Student: The target is a bacterial toxin with this sequence: MSSGKTRQYRLSPRALSDLDDIWRYTAETRSIEQADQYIDELVRMLATIAAMPTLARECSEFTPPVRIHLHEGRLIVYRIADDHVAILRLLGGRQDWVSILKSADL

The starting nanobody is: EVQLVESGGGLVQPGGSLTLSCAASGFTGDYLYQAWYRQAPGKKRELVAAITFGGKTFYMDSVKGRFTISRDNAKNSVYLQMNSLRAEDTAVYYCARKVAAGNATISWGQGTLVTVSS

Co-folded model of the target and the binder:
């Protein structure tokens, strides 16, 4: 087994849509510079998760089980695949994320 | 890795029009936005117009109503239609793509010069 390969992350279509919504909202309410800065911060955290994928515990109450990492009010929902970390959602803490994740086809 | 090549810059009189084009090649996966930035001498690079993955557009105030960003996904291209050009629009214009995969960095083209002068 090759343990020397660097693990990468991949964004699901829904996670990409979440990032688009985050950028648009931040750009509209604050500034484009702040929107880019916030996206860069989130992406750095995604890379950190890919490097240390067991950082968050697996939550078995969801089907399939997911891992959830909270970063400054943003919930990063992911799972570990064989050759990558699948980023499933980036949700706000004020959203009903429990219901979203229980109803979502992950 | 995506490579961006701008074209369409040149010398134009005030009130004139130009269309800038940006062709993307190489890895052309999902992006958060495609944009045009510009940089005039002695000034910082500033966003002129952007189009998000979902198709929503943004413009800096000074170009609203005069500039239009558009895209052709089949050709992996983005365009900037510039109308009613003013001397203050003189700058090097850069195509940019902010990608979400890997590192969310901005990929830049080499730039195309637009000079608005009588």
């Amino acid at each position: 087994m090759s343990s020397g390969k660097t693990r990468q992350y991949r964004l699901s279509p829904r996670a990409l849509s979440d990032l688009d919504d985050i950028w648009r909202y931040t750009a509209e309410t604050r500034s484009i510079e702040q929107a880019d800065q916030y996206i860069d911060e989130l992406v750095r955290m995604l890379a950190t998760i890919a490097a240390m994928p067991t950082l968050a515990r697996e939550c078995s109450e969801f089907t399939p089980p997911v891992r959830i990492h909270l970063h400054e009010g943003r919930l990063i929902v992911y799972r570990i695949a064989d050759d990558h970390v699948a980023i499933l959602r980036l949700l706000g803490g004020r959203q009903d994320w429990v219901s979203i994740l229980k109803s979502a086809d992950l | 890795e995506v490579q961006l090549v701008e074209s369409g810059g040149g010398l134009v009189q005030p009130g004139g029009s130009l269309t800038l084009s940006c062709a993307a090649s190489g890895f052309t996966g999902d992006y958060l936005y495609q944009a045009w930035y510009r940089q005039a001498p002695g000034k910082k690079r500033e966003l002129v117009a952007a189009i998000t993955f979902g198709g929503k557009t943004f413009y800096m105030d000074s170009v609203k109503g005069r500039f239009t960003i558009s895209r052709d996904n089949a050709k992996n291209s983005v365009y900037l239609q510039m109308n009613s050009l003013r001397a203050e629009d003189t700058a090097v214009y850069y195509c940019a793509r902010k990608v979400a995969a890997g590192n969310a960095t901005i990929s830049w083209g080499q730039g195309t010069l637009v000079t608005v002068s009588s």

Tutor: All the structures and binding effects we discuss come from computation, with none measured in an experiment.

Student: The first variant is Ala100Val, in the binder's CDR3. The alanine's backbone hydrogen-bonds to the target's Tyr9. What does valine do?

Tutor: It is predicted to bind far more tightly, so this variant becomes the baseline, the design we build on and compare against. Val100 keeps the backbone bond and adds packing against the target's Val43, while the binder's Leu32 gains contacts with target residues Asp20, Trp23 and Ile39. The branched side chain probably fills hydrophobic space that alanine leaves open.

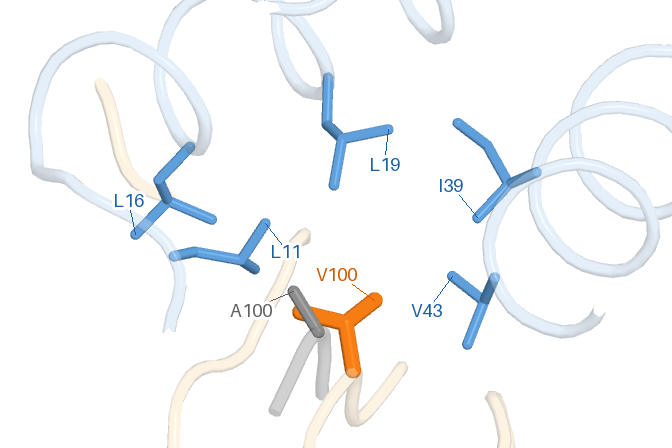
Ala100Val, with the old side chain gray, the new one orange, and target residues Leu11, Leu16, Leu19, Ile39 and Val43 blue. Throughout, dashed lines are the polar contacts of just the one model drawn; a bond that most other predictions lack is treated as absent in the text.

Student: What about Tyr33Ala + Ala104Arg? In CDR1, Tyr33 lies against the target's Trp23 and Asp36 and hydrogen-bonds to that aspartate. In CDR3, Ala104 rests on the target's Asp40 and Val43.

Tutor: That is a far poorer predicted binder, and the baseline stays. The variant has no reliable placement on the target, so its contacts are unknown. Removing the aromatic ring could hurt, as could crowding arginine into alanine's space, but the two effects cannot be separated.

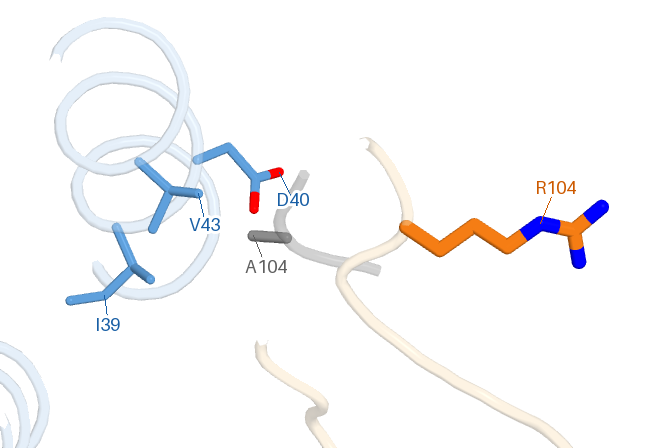
Ala104Arg near target residues Ile39, Asp40 and Val43, with the variant laid onto the baseline's pose.

Student: Ala101 in CDR3 only grazes the target's Tyr9. How does Ala101Ser fare?

Tutor: Predicted binding is about the same, and the variant is set aside. Serine grazes Tyr9 too, so its hydroxyl apparently finds little to do.

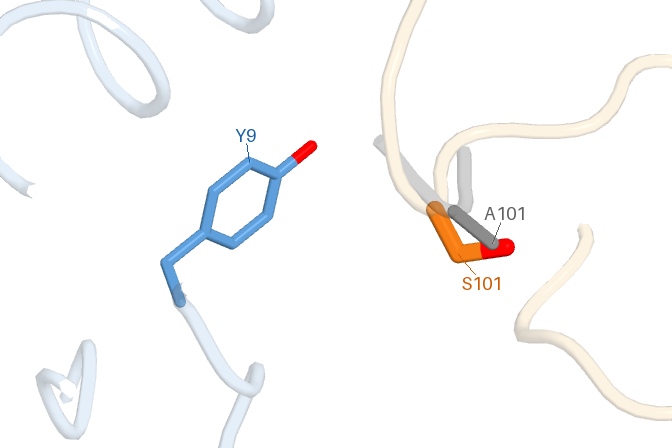
Ala101Ser beside the target's Tyr9.

Student: Next is Lys56Gly + Asn103Thr. Lys56 in CDR2 leans on the target's Arg24, and Asn103 in CDR3 just brushes the target's Val43.

Tutor: This pair is predicted to bind more tightly, and both substitutions join the baseline. Gly56 hardly reaches Arg24, and Thr103 brushes Val43 as asparagine does. With no contact gained, the interface doesn't explain the improvement, and neither substitution can take the credit alone.

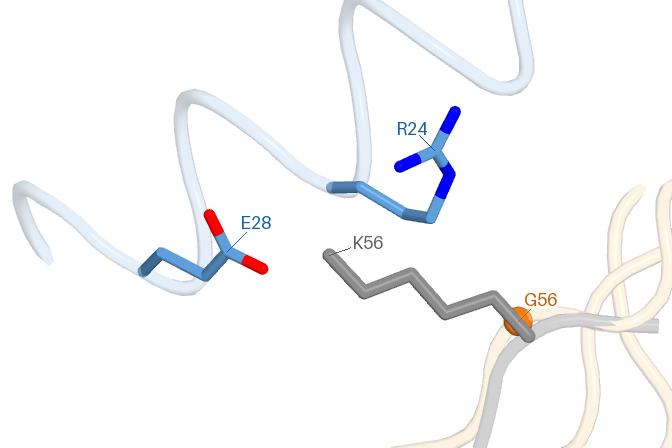
Lys56Gly with the target's Arg24 and Glu28.

Student: And Ala50Ile + Val99Asn + Ala101Ser? Ala50 in CDR2 touches the target's Trp23. In CDR3, Val99 has no consistent target contact, and Ala101 grazes the target's Tyr9.

Tutor: Together they make a better predicted binder, and all three are carried into the baseline. Ile50 keeps Trp23 and also reaches the target's Ile32, while Asn99 and Ser101 add no contacts. Elsewhere, the binder's Asp30 picks up the target's Leu11, and the binder's Thr52 stops packing against the target's Asp20. Fuller hydrophobic packing at position 50 is a plausible cause, though this variant doesn't isolate it.

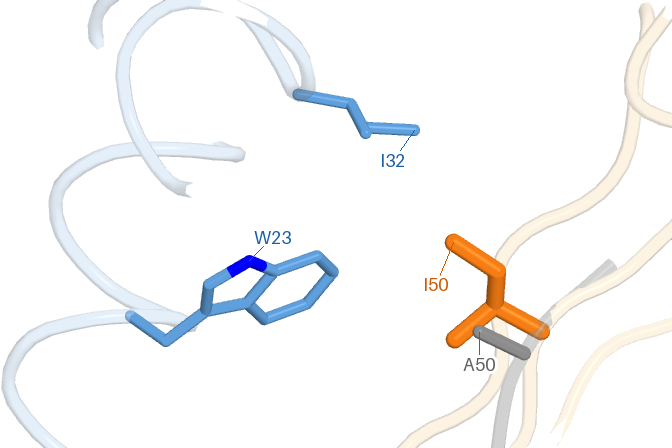
Ala50Ile with the target's Trp23 and Ile32.

Student: Lys98 in CDR3 forms a salt bridge with the target's Asp40. What happens with Lys98Asn?

Tutor: The variant is predicted to bind more weakly, so lysine stays. Asn98 hydrogen-bonds to the target's Asp36, but the salt bridge is gone. A neutral amide seems a poor substitute for a positive charge beside this acidic stretch of helix.

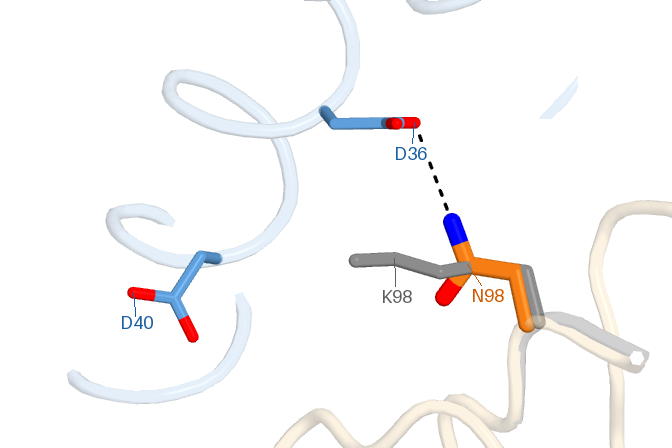
Lys98Asn with the target's Asp36 and Asp40.

Student: Gly55 in CDR2 makes no lasting contact with the target. Does Gly55Ser matter?

Tutor: It is predicted to bind about as tightly as the baseline, which is kept. Serine finds no regular partner either, suggesting that this position lies outside the working interface.

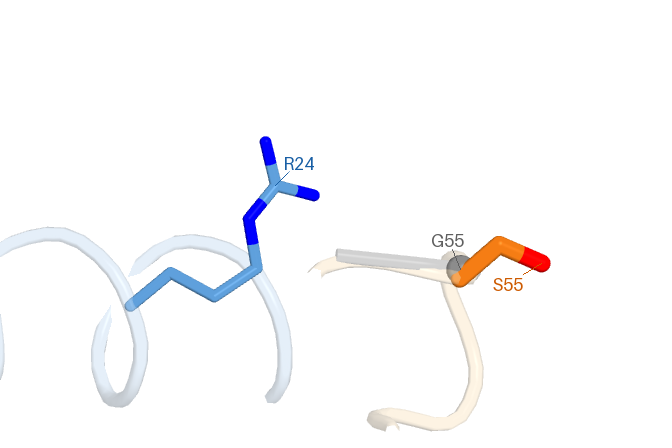
Gly55Ser shown with the target's Arg24.

Student: And Gly55Asp, which puts a charge on that same unengaged position?

Tutor: Predicted binding again holds level, and glycine remains. Aspartate could in principle pair with the target's Arg24, but it forms no stable contact.

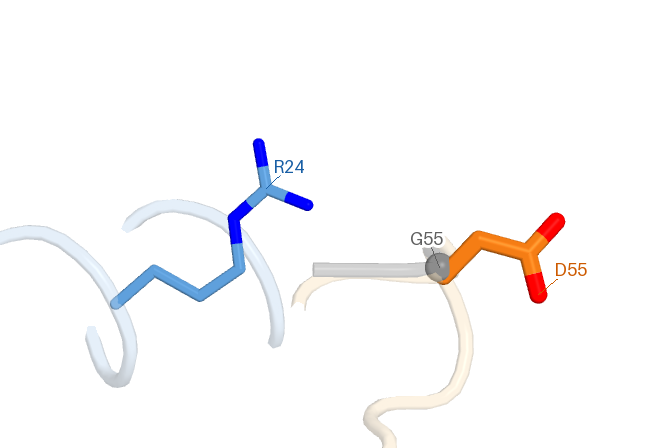
Gly55Asp shown with the target's Arg24.

Student: Val100 in the binder has its backbone bond to the target's Tyr9 and its side chain against the target's Val43. What about Val100Ile?

Tutor: It is a comparable predicted binder, so we keep valine. Isoleucine preserves both contacts and reaches the target's Leu11, while the binder's Asp30 loses the target's Leu16. Either branched hydrophobic residue appears to suit the site, with no clear return on the extra carbon.

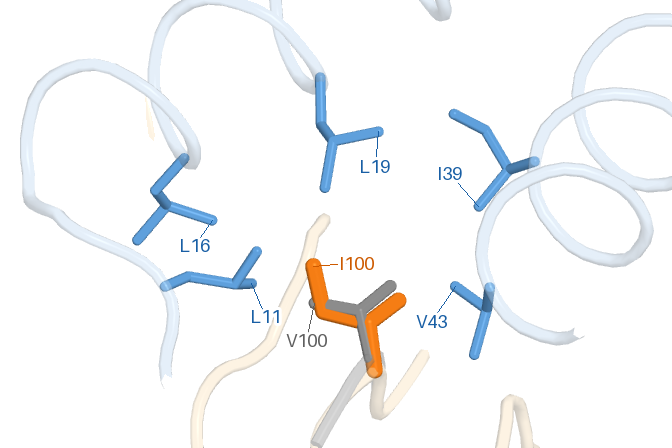
Val100Ile among target residues Leu11, Leu16, Leu19, Ile39 and Val43.

Student: The binder's Gly56 hardly reaches the target's Arg24. How does Gly56Arg compare?

Tutor: There is little change in predicted binding, and the baseline stands. Arg56 lies against Arg24 and forms a salt bridge with the target's Glu28, but this also brings two positive charges together. The binder's Thr52 loses its hydrogen bond to the target's Asp20 as well. The gains and costs may cancel.

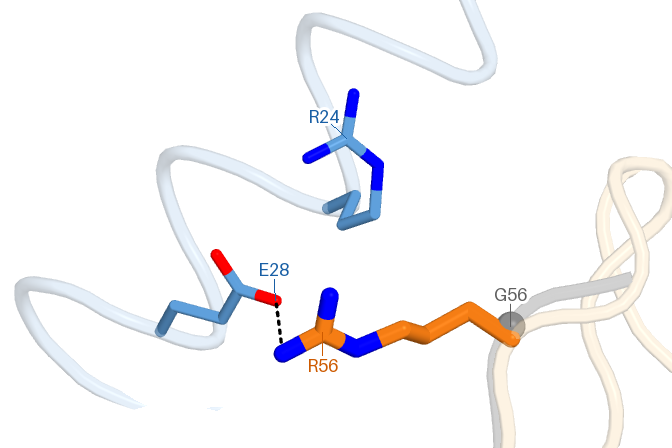
Gly56Arg with the target's Arg24 and Glu28.

Student: What if that glycine takes a ring, as in Gly56His?

Tutor: The variant is predicted to bind about equally well and isn't adopted. His56 both packs against the target's Arg24 and hydrogen-bonds to it. Polar groups give up bonds with water to pair with each other, which may be why the added contacts bring no clear benefit.

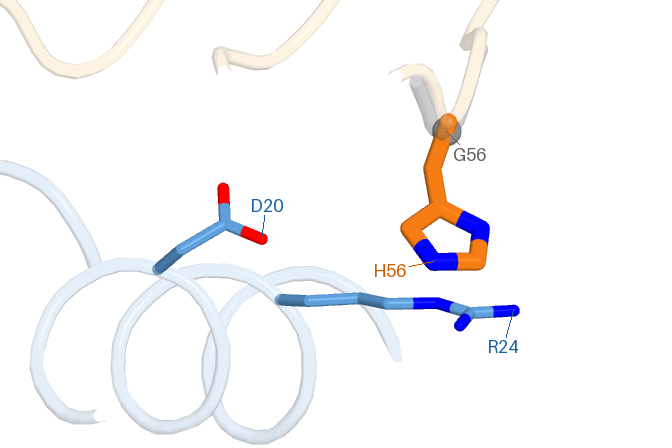
Gly56His with the target's Asp20 and Arg24.

Student: Now Leu32Ser + Tyr33Asn + Phe53Asn. Leu32 in CDR1 nestles among target residues Leu19, Asp20, Trp23 and Ile39. Its neighbor Tyr33 engages the target's Trp23 and Asp36, and Phe53 in CDR2 rests on the target's Leu16.

Tutor: This one is predicted to bind far more weakly and is dropped. Ser32 has no consistent contact, Asn33 only skims Trp23, and Asn53 only skims Asp20. The binder's Tyr31 now meets the target's Leu16, Leu19 and Asp20, but the binder's Asp30 and Ala104 lose the target's Leu11 and Asp40, respectively. Replacing three large side chains with small polar ones probably strips away much of the hydrophobic packing, though each one's share is unknown.

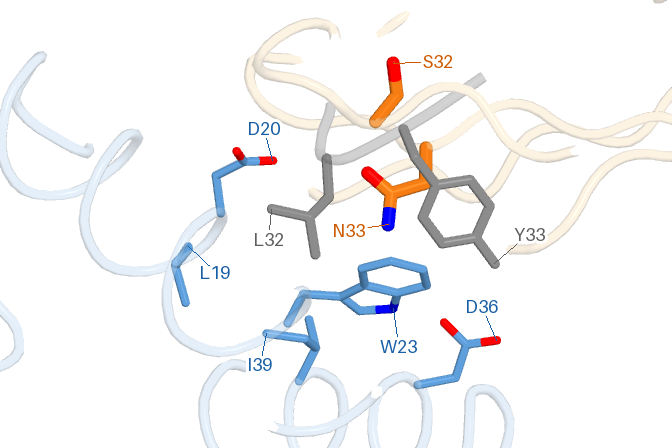
Leu32Ser + Tyr33Asn with target residues Leu19, Asp20, Trp23, Asp36 and Ile39.

Student: How about Asp30Phe + Leu32Phe + Tyr33Met, all in CDR1? Asp30 touches the target's Leu11 and Leu16, and Leu32 and Tyr33 have the contacts I just gave.

Tutor: The result is a much poorer predicted binder, so the baseline holds. Neither phenylalanine settles on the target, and Met33 keeps Trp23 but loses Asp36. The binder's Ile50, Phe58 and Ala104 also lose the target's Ile32, Glu28 and Asp40, respectively. Hydrophobicity alone seems insufficient here: the loop likely needs a matching shape, and perhaps tyrosine's hydrogen bond.

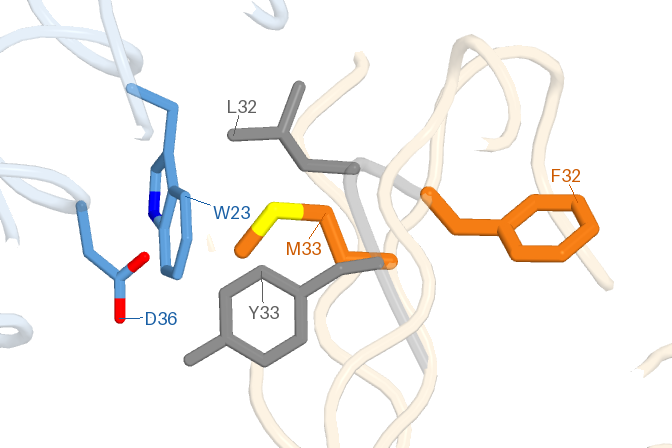
Leu32Phe + Tyr33Met near the target's Trp23 and Asp36, with the old binder laid onto the new pose.

Student: Back to the binder's Val100, which contacts the target's Tyr9 and Val43. What does Val100Asp do?

Tutor: It is predicted to bind far more weakly, and valine stays. Asp100 keeps the backbone bond to Tyr9 and touches the target's Leu11, but leaves Val43. The binder's Gly102 loses its own backbone bond to Tyr9, and the binder's Asp30 and Leu32 lose the target's Leu11 and Asp20, respectively. A charge is probably costly in these hydrophobic surroundings, which fits the preference for valine or isoleucine.

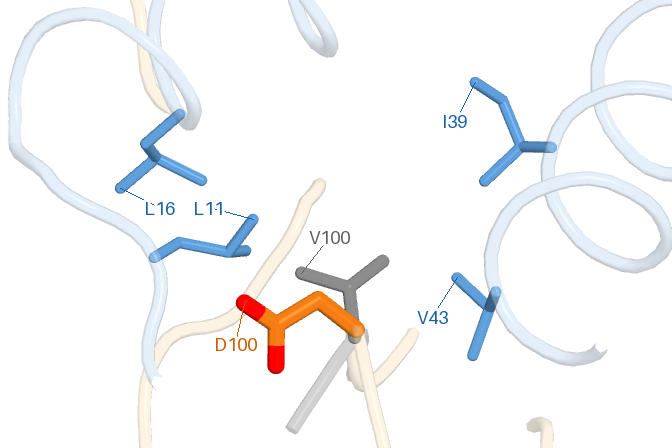
Val100Asp among target residues Leu11, Leu16, Ile39 and Val43.

Student: Consider Tyr33Asn + Ile50Leu + Ser101Arg. Tyr33 engages the target's Trp23 and Asp36, Ile50 spans the target's Trp23 and Ile32, and Ser101 grazes the target's Tyr9.

Tutor: That makes a poorer predicted binder, and none of it is kept. Asn33 only skims Trp23, Leu50 holds Trp23 without Ile32, and Arg101 still just grazes Tyr9. The target's Asp20 gains packing and a backbone hydrogen bond from the binder's Phe53, but loses its bond to the binder's Thr52. Thinner contacts at positions 33 and 50 are the likeliest cause.

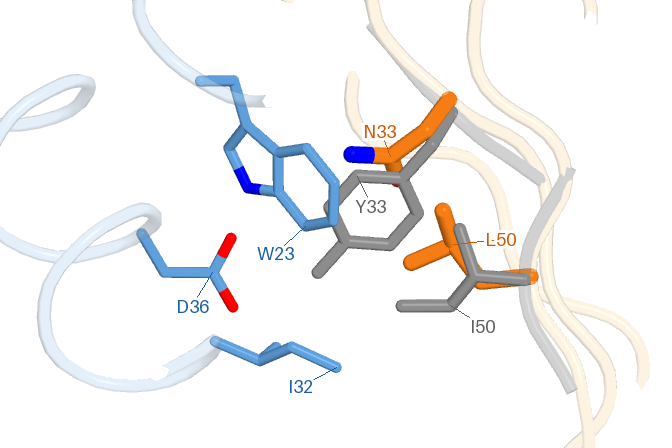
Tyr33Asn + Ile50Leu with the target's Trp23, Ile32 and Asp36.

Student: What of Ile50Pro + Gly56Glu? Again Ile50 spans the target's Trp23 and Ile32, while Gly56 has only a glancing contact with the target's Arg24.

Tutor: The pair is predicted to bind more weakly, leaving the baseline in place. Pro50 keeps only Trp23, Glu56 lies against Arg24, and the binder's Gly54 loses its backbone bond to the target's Asp20. Since position 56 tolerates arginine and histidine, suspicion falls on proline, which misses Ile32 and may distort the backbone. A cost from glutamate can't be excluded, though.

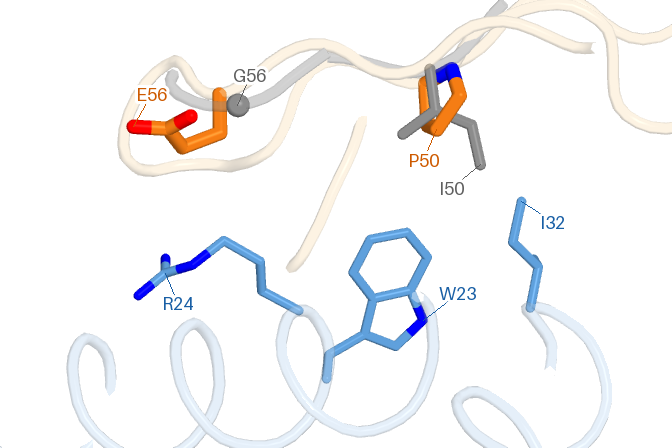
Ile50Pro + Gly56Glu with the target's Trp23, Arg24 and Ile32.

Student: Next is Asp30His + Phe58Tyr + Thr103Ser. Asp30 touches the target's Leu11 and Leu16. Phe58 in CDR2 covers target residues Trp23, Arg24, Ala27 and Glu28, and Thr103 brushes the target's Tyr9 and Val43.

Tutor: Predicted binding is essentially unchanged, so the baseline is too. His30 touches Leu11 and hydrogen-bonds to its backbone, but loses Leu16. Tyr58 keeps Trp23 and Glu28 and hydrogen-bonds to the glutamate, but gives up Arg24 and Ala27. Ser103 behaves like threonine. Packing seems to be traded for hydrogen bonds at roughly even value.

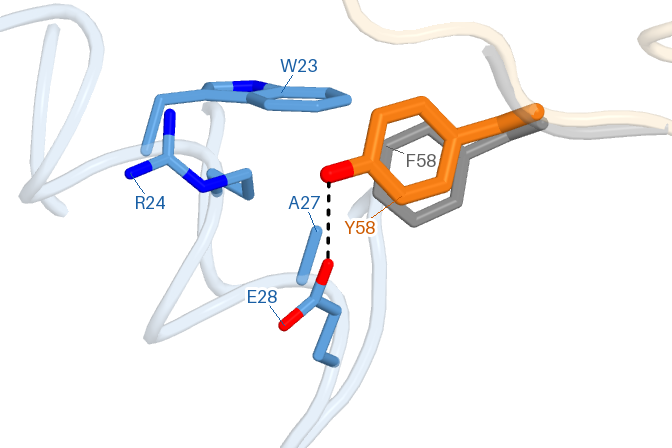
Phe58Tyr with target residues Trp23, Arg24, Ala27 and Glu28.

Student: And Asp30Glu + Thr52Ser? Asp30 sits against those same two target leucines, while Thr52 in CDR2 hydrogen-bonds to the target's Asp20 and touches its Trp23.

Tutor: This is a similar predicted binder and isn't carried forward. Both new residues keep the old contacts. Glu30 adds a hydrogen bond to the backbone of the target's Leu11, Ser52 touches the target's Arg24, and the binder's Phe53 gains a backbone bond to Asp20. These conservative substitutions probably preserve what matters, and the extra contacts bring no evident gain.

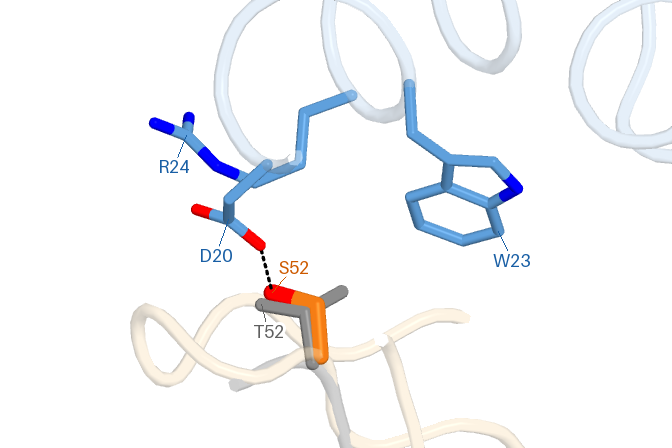
Thr52Ser with the target's Asp20, Trp23 and Arg24.

Student: What about Gln34Met + Ile50Ala + Gly102Pro? Gln34 in CDR1 has no regular target contact, Ile50 spans the target's Trp23 and Ile32, and Gly102 in CDR3 makes a backbone hydrogen bond to the target's Tyr9.

Tutor: It is predicted to bind more weakly, so the baseline stays. Met34 remains unengaged, Ala50 scarcely reaches Trp23, and Pro102 trades the Tyr9 bond for packing against the target's Val43 and Ala47. The binder also loses the backbone bonds from Val100 to the target's Tyr9 and from Gly54 to the target's Asp20, along with Ala104's contact with the target's Asp40. Its Thr52, Lys98 and Val100 gain packing against the target's Asp20, Asp36 and Leu11, respectively. Proline lacks a backbone NH and may disrupt pairing with the target's strand, but the smaller side chain at position 50 could matter as well.

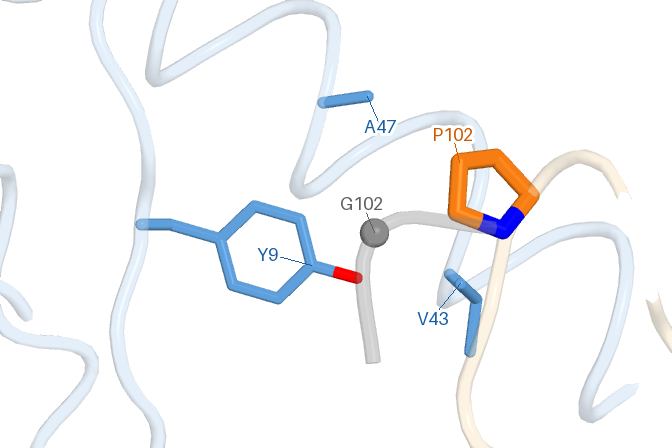
Gly102Pro near the target's Tyr9, Val43 and Ala47, with the old binder laid onto the new pose.

Student: Which design comes out best overall?

Tutor: The baseline carrying Ala50Ile + Lys56Gly + Val99Asn + Ala100Val + Ala101Ser + Asn103Thr. It is predicted to bind far more tightly than the starting nanobody, and its interface is modelled with confidence.

Its sequence is: EVQLVESGGGLVQPGGSLTLSCAASGFTGDYLYQAWYRQAPGKKRELVAIITFGGGTFYMDSVKGRFTISRDNAKNSVYLQMNSLRAEDTAVYYCARKNVSGTATISWGQGTLVTVSS

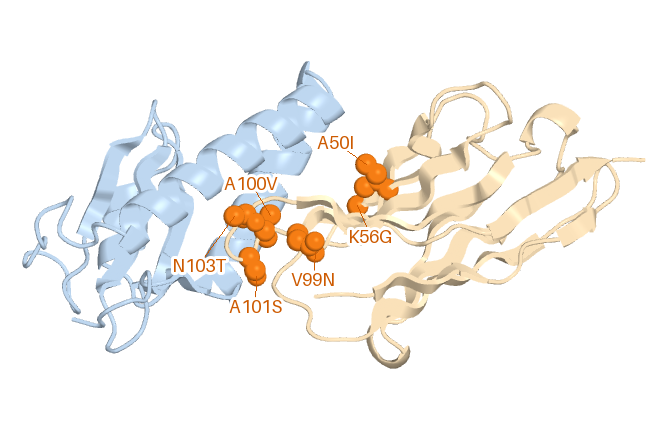
The whole final complex, with the target pale blue, the binder pale orange, and side chains that differ from the start as orange spheres.

Student: So what does this target want from a binder?

Tutor: The predictions favor well-fitted hydrophobic side chains against its helices, supported by a few polar contacts. The clearest evidence, from single substitutions, is for valine or isoleucine at binder position 100, against the target's Val43, and for lysine at 98, opposite the target's Asp40.

Combined substitutions suggest keeping the binder's Leu32, Tyr33 and Ile50 around the target's Trp23, with the tyrosine bonded to the target's Asp36. They also point to Phe53 on the target's Leu16, a small residue at 104, and Gly102, whose backbone joins that of Val100 in bonding to the target's Tyr9. Position 58 appears to accept phenylalanine or tyrosine, and position 52 threonine or serine. Positions 55 and 56 tolerate varied side chains without a predicted gain.

The predictions disfavor a negative charge at 100 and the loss of the salt bridge at 98. With less certainty about individual substitutions, they also argue against reshaping positions 32 and 33, putting alanine or proline at 50, proline at 102, or arginine at 104.